Scientist: The target is a MerR family transcriptional regulator from Pseudomonadota, possibly one domain of it: MQTDITLSFEEIVRIGQCRREWLLELIEEDIISIEGRPEQAQFSGFQLARVRRAARISRDFDAGIPALGLIMRLLDEVEELRKPRPQADAAETV

The starting binder is this nanobody: QWQLVESGGGLVQAGGSLRLSCTASGFTNGPLIVGWYRQTAGNEREWVAFIFIDGTTMYADSVEGRFTISRDNAKNTVYLQMNSLKPEDTAVYYCAALVLDLVGGKVNVYWGQGTPVTVSS

Modelled complex:
Amino acid sequence: MQTDITLSFEEIVRIGQCRREWLLELIEEDIISIEGRPEQAQFSGFQLARVRRAARISRDFDAGIPALGLIMRLLDEVEELRKPRPQADAAETV
Amino acid sequence: QWQLVESGGGLVQAGGSLRLSCTASGFTNGPLIVGWYRQTAGNEREWVAFIFIDGTTMYADSVEGRFTISRDNAKNTVYLQMNSLKPEDTAVYYCAALVLDLVGGKVNVYWGQGTPVTVSS
């Protein structure tokens, strides 16, 4: 039942190996959606994976934050079409 | 297995035009994004333009209004039409493609080898 991981902002920065300001830009552009202020937010393992994907694309494709925002939205739309169920469906055997 | 080949570069006088081509081979799916970049000696690579799979385009401020990115899906080719060329447009131009593997959801980026463009005054 406790399959969800919750991480602090500082843990995302440390584990995701990204710069704090860059992560704040992802939040500001709604590339990473949170509730409330970043320093009080709780992040899921899904959001950590999203941060790592964004970081890889930014490095490999040399994309600035505005372009990265559009790229991530397109990837979300493609994923919606390819995988109609949320990640929680992977536990349907329960 | 994925290859991008740029062509169409060359020498042109200021005010002239060139059309660059980026032809993809080995693709089973179209790329989500194709981009053009350029690099001068001793400098970092500079983004020039994107074309997204839905047709949306983006341009760097330095080229907007002069360059046009377009796509011919039948030929697996993306074009960069460069008009009103200036000496500062002299660079090696690269294309890059962002491809989503629909089976695994993995994102891959492929780069071309570059095509040189020289704009003389």

How does it sit?

Colleague: All structures and outcomes here are computed, not measured. Numbering runs sequentially along each chain, not by an antibody scheme. The nanobody covers a mostly helical, hydrophobic surface. Its I33, F50, A96, L98 and V109 surround target F61, while its Y37 and W111 hydrogen-bond to the target backbone there. CDR2 lies against target A67, L70 and I71, and the CDR3 backbone hydrogen-bonds to target R53, R56 and R82.

Scientist: Does the binder edit V107→I disrupt association with the target?

Colleague: No, predicted association is essentially unaffected, so the start remains the reference. In CDR3, V107 touches target I57 and L75 and makes a backbone hydrogen bond to R56. The longer isoleucine keeps L75 but trades the others for target R53, apparently an even exchange.

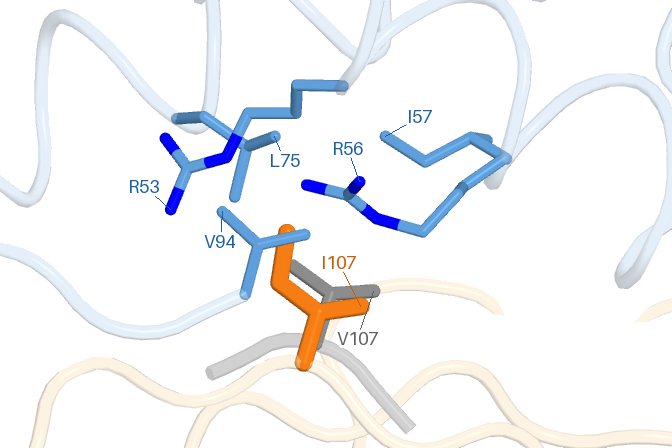
V107→I near target R53, R56, I57 and L75, with the old side chain gray, the new one orange and target residues blue. In every panel, a dashed line is a polar contact in that particular model; the description keeps to bonds found in a majority of the models.

Scientist: Do F52→L, A97→Y and V109→Y together favour or disfavour binding?

Colleague: They strongly disfavour predicted binding. In the reference, F52 rests on target L70 and I71, A97 grazes target F61, and V109 meets target D60 and F61. The mutant has no reliable placement. Two tyrosines may crowd the F61 site, but that is inference.

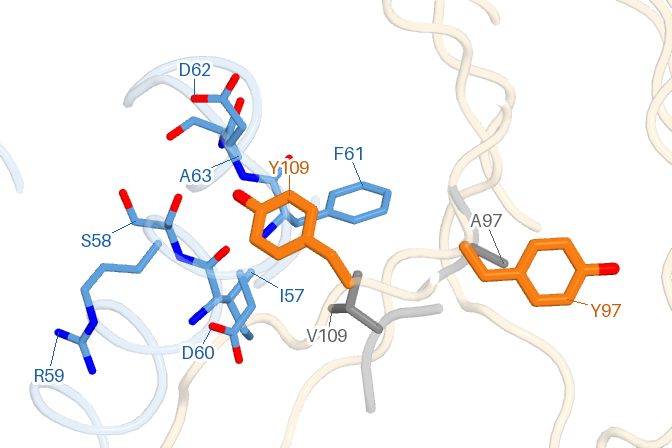
V109→Y and A97→Y, laid onto the reference pose, near target D60, F61 and D62.

Scientist: Is F52→H with G104→Q and K106→W beneficial, detrimental or neutral?

Colleague: Highly detrimental in the prediction, which settles on no convincing complex. Histidine puts a polar ring where F52 meets hydrophobic target residues, which could be costly. G104 and K106 only brush target R82 and R56, though replacing them might reshape CDR3.

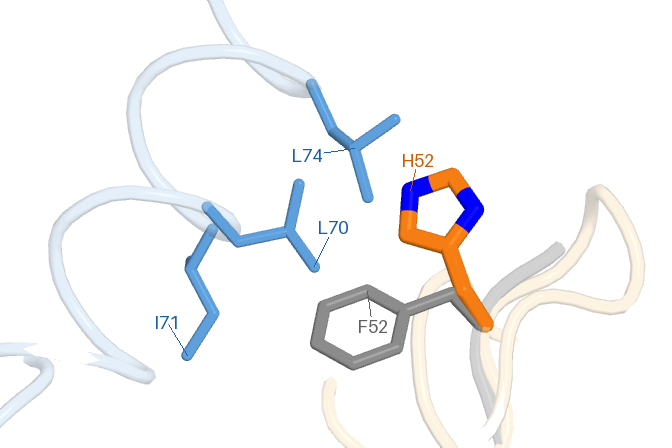
F52→H, laid onto the reference pose, beside target L70, I71 and L74.

Scientist: Better, worse or a tie for G35→D, D54→N and V107→Y?

Colleague: Far worse, as modelled, with no dependable pose. Binder D54 has no steady contact to lose. G35 sits at the edge of target F61, so aspartate might bury a charge, and tyrosine may be too large for V107's place against target I57 and L75.

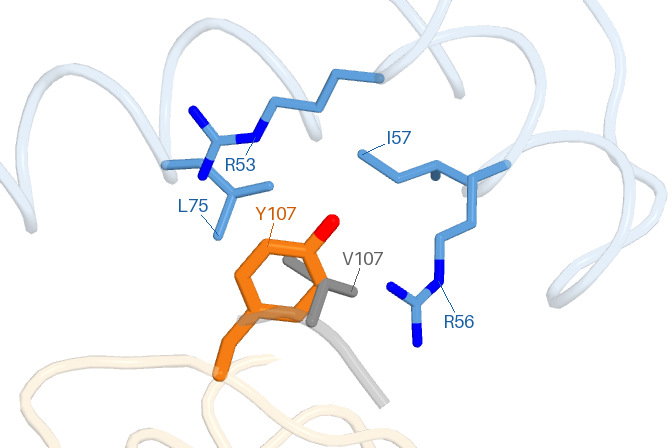
V107→Y among target R53, R56, I57 and L75.

Scientist: Does binding go up, down or stay flat with I33→V, F50→Y and G105→Y?

Colleague: Up, by a large predicted margin, and this mutant becomes the reference. V33 still touches target F61 and I71, and Y50 still touches F61 and A67. G105 offers only a backbone hydrogen bond to target R53, whereas Y105 lies against R53, V78, E79 and R82 and hydrogen-bonds to the L75 backbone. Binder T56 and L98 also gain target L70 and I71, respectively. No single edit can take the credit.

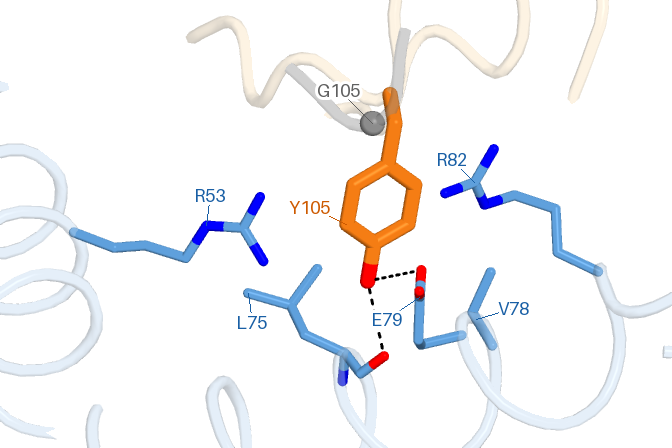
G105→Y beside target R53, L75, V78, E79 and R82.

Scientist: Would you keep or drop Y50→F, D54→L and M58→L?

Colleague: Drop them; predicted binding suffers. In CDR2, F50 adds target A63 and L58 adds target L70, but L54 largely gives up the contact D54 now makes with target L74. Binder I53, T56 and L98 also lose target L74, L70 and I57, respectively, which may outweigh the gains.

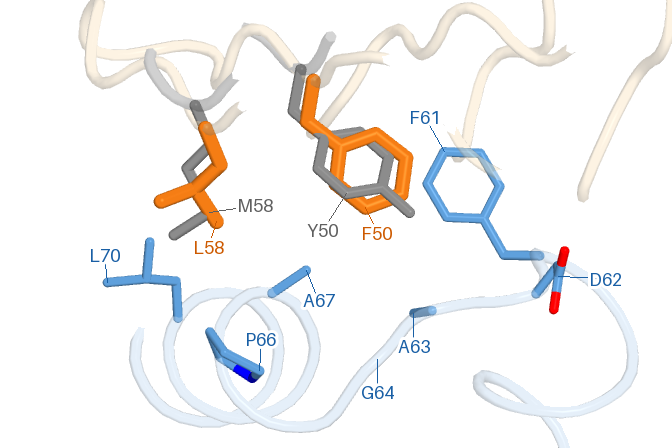
Y50→F and M58→L near target F61, A63, A67 and L70.

Scientist: Do Y50→F, T56→I and M58→L disrupt association?

Colleague: Yes, predicted association is severely disrupted. The edited positions keep their target partners, F61, A67 and L70, so local contacts don't explain it. Farther away, binder W111 loses target F61 and its hydrogen bond to the D60 backbone, though that need not be the cause.

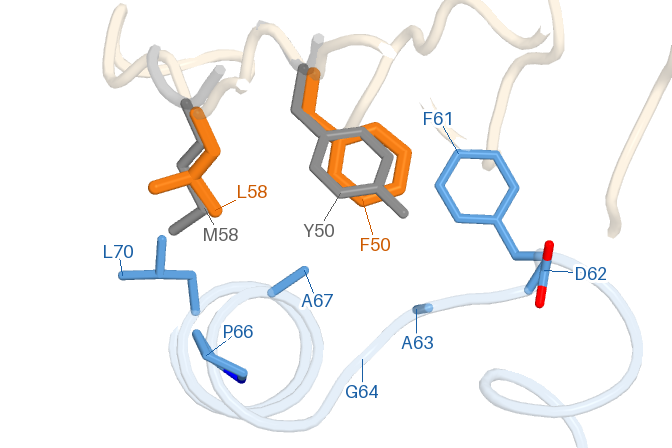
Y50→F and M58→L beside target F61, P66, A67 and L70.

Scientist: Does L32→I favour or disfavour binding?

Colleague: It favours predicted binding and joins the reference. In CDR1, leucine touches only target L75, while isoleucine reaches L74, L75 and V78. Branching closer to the backbone seems to fit this hydrophobic helix face better. Binder L102 and Y105 also gain contacts with target R82.

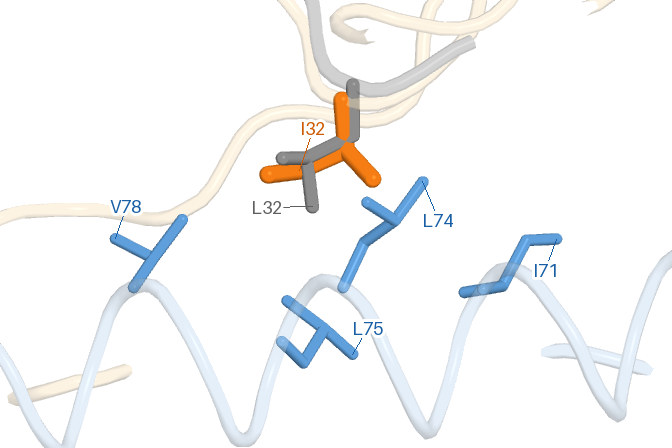
L32→I against target I71, L74, L75 and V78.

Scientist: Which label fits Y50→F, D54→N and Y105→G: beneficial, detrimental or neutral?

Colleague: Neutral, as computed, so the reference stands. F50 keeps target F61 and A67, and N54 keeps target L74. G105 loses target E79 and R82 but retains the backbone hydrogen bond to R53 that Y105 makes in this reference. Binder W111 again loses target D60 and F61, here without a net penalty.

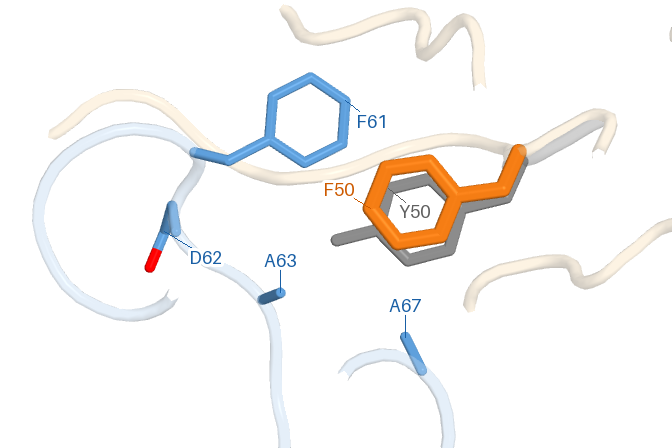
Y50→F near target F61, D62, A63 and A67.

Scientist: How would you tag A96→W: better, worse or tie?

Colleague: Worse, by a large predicted margin. The small A96 in CDR3 sits directly against target F61, and the mutant finds no credible pose. Tryptophan probably fills the space the target's ring needs.

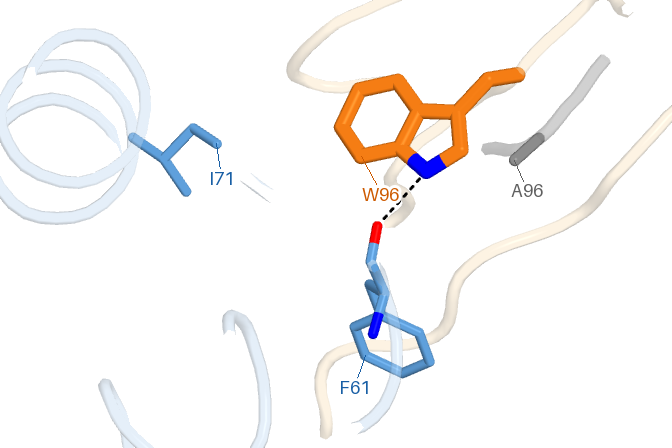
A96→W beside target F61 and I71.

Scientist: Up, down or flat for Y50→F, M58→K and Y105→G?

Colleague: Predicted binding goes down. F50 keeps its partners and G105 again sheds target E79 and R82. M58 covers target A67 and L70, whereas lysine scarcely reaches L70. Since the other two edits also appear in a neutral mutant, a charge on this hydrophobic patch is the likeliest cause.

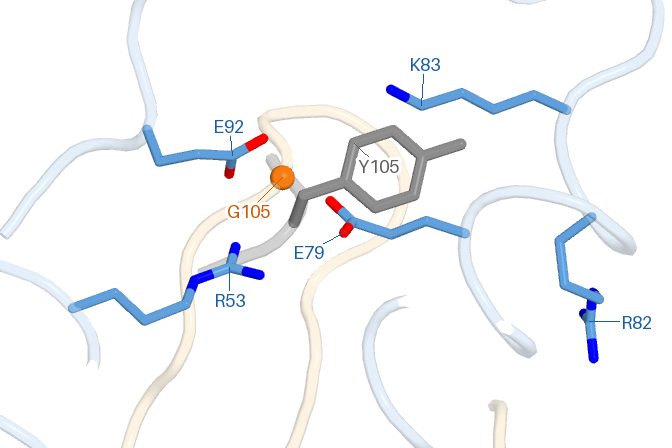
Y105→G near target R53, E79 and R82.

Scientist: Keep or drop L100→F?

Colleague: Either way; predicted binding hardly shifts, and the reference keeps leucine. Both side chains lie on target L75, V78 and E79, so the ring seems tolerated without adding much. Binder R45 gains a salt bridge to target D62, while Y105 loses its backbone bond to target R53.

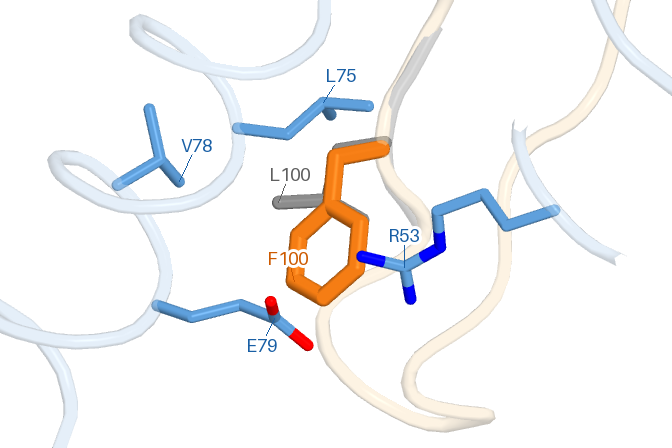
L100→F against target L75, V78 and E79.

Scientist: Do G30→D, T57→L and Y105→G disrupt association?

Colleague: No, predicted association is promoted, and all three enter the reference. Positions 30 and 57 make no steady target contact before or after. G105 loses target E79 and R82 but keeps its bond to R53, and the binder's L102 backbone gains a hydrogen bond to R82. These contacts don't clearly explain the improvement.

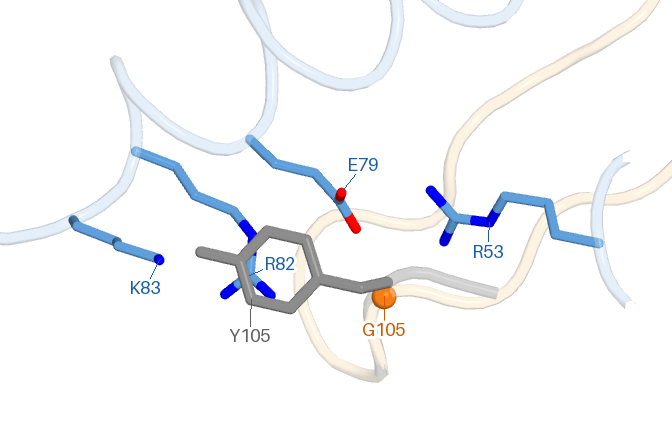
Y105→G beside target R53, E79, R82 and K83.

Scientist: Is Y50→L favourable or unfavourable for binding?

Colleague: Neither, in the prediction, so tyrosine stays. Leucine keeps target F61 and swaps A67 for A63. Binder Y37 shifts its hydrogen bond from the target's F61 backbone to that of D62, and W111 loses target D60 and F61. Binder Y37 and W47 gain packing against target F61 and A63, which may compensate.

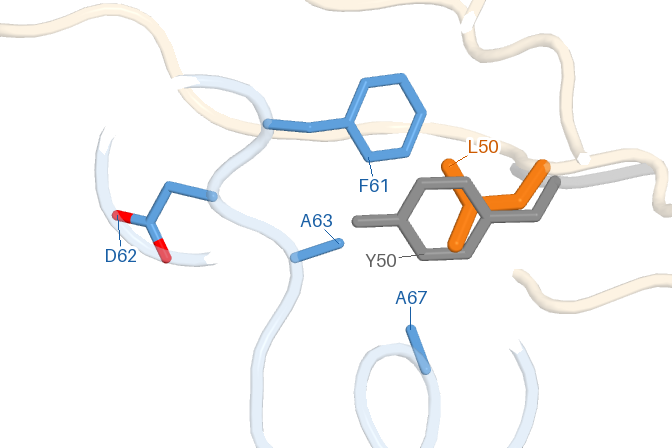
Y50→L near target F61, D62, A63 and A67.

Scientist: Beneficial, detrimental or neutral for I32→L, F52→H and D54→K?

Colleague: Strongly detrimental, as modelled. L32 loses target V78. F52 spans target A67, L70 and L74, but histidine retains only L70. K54 keeps target L74 and adds a salt bridge to E77, which apparently cannot make up for the thinner hydrophobic packing.

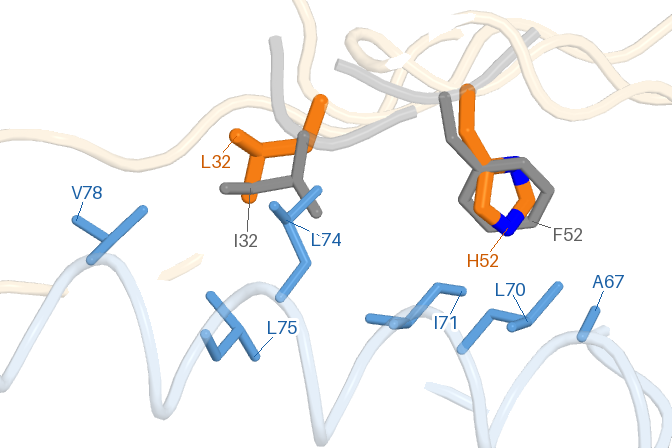
F52→H and I32→L near target A67, L70, L74, L75 and V78.

Scientist: Is the mutant with I53→D, T56→W and V109→Y better, worse or tied?

Colleague: Far worse in the prediction, with no trustworthy pose. In the reference, binder I53 touches target L74, T56 touches target L70, and V109 touches target D60 and F61. Either the charge beside a leucine or the added bulk could be responsible.

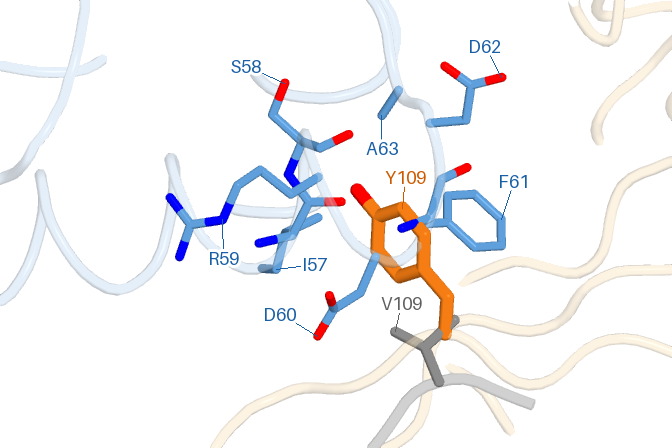
V109→Y, laid onto the reference pose, near target D60, F61 and D62.

Scientist: Which design ranks highest overall?

Colleague: The one carrying G30→D, L32→I, I33→V, F50→Y and T57→L, predicted to bind far better than the start and with a confidently modelled interface: QWQLVESGGGLVQAGGSLRLSCTASGFTNDPIVVGWYRQTAGNEREWVAYIFIDGTLMYADSVEGRFTISRDNAKNTVYLQMNSLKPEDTAVYYCAALVLDLVGGKVNVYWGQGTPVTVSS

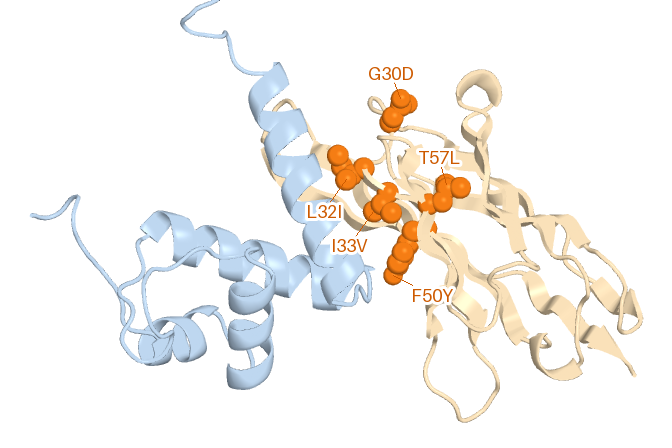
The whole final complex, with the target pale blue, the binder pale orange and side chains that differ from the start as orange spheres.

Scientist: What does this target want from a binder?

Colleague: The predictions favour a snug hydrophobic pocket for target F61, built from binder V33, Y50, A96, L98 and V109, with Y37 and W111 bonding to the adjacent target backbone. Position 96 seems to need a small side chain, while 50 also accepts leucine.

Along the target helix from A67 to V78, they favour isoleucine at binder position 32, the only gain tied to a single edit, alongside F52, I53, M58 and either leucine or phenylalanine at 100. CDR3 holds the target's arginines through its backbone at 102, 105 and 107, and glycine suffices at 105.

They disfavour tryptophan at 96. Less certainly, because those edits come in combinations, they also disfavour tyrosine at 107 or 109, histidine at 52, leucine at 58, and charges at 35, 53 or 58.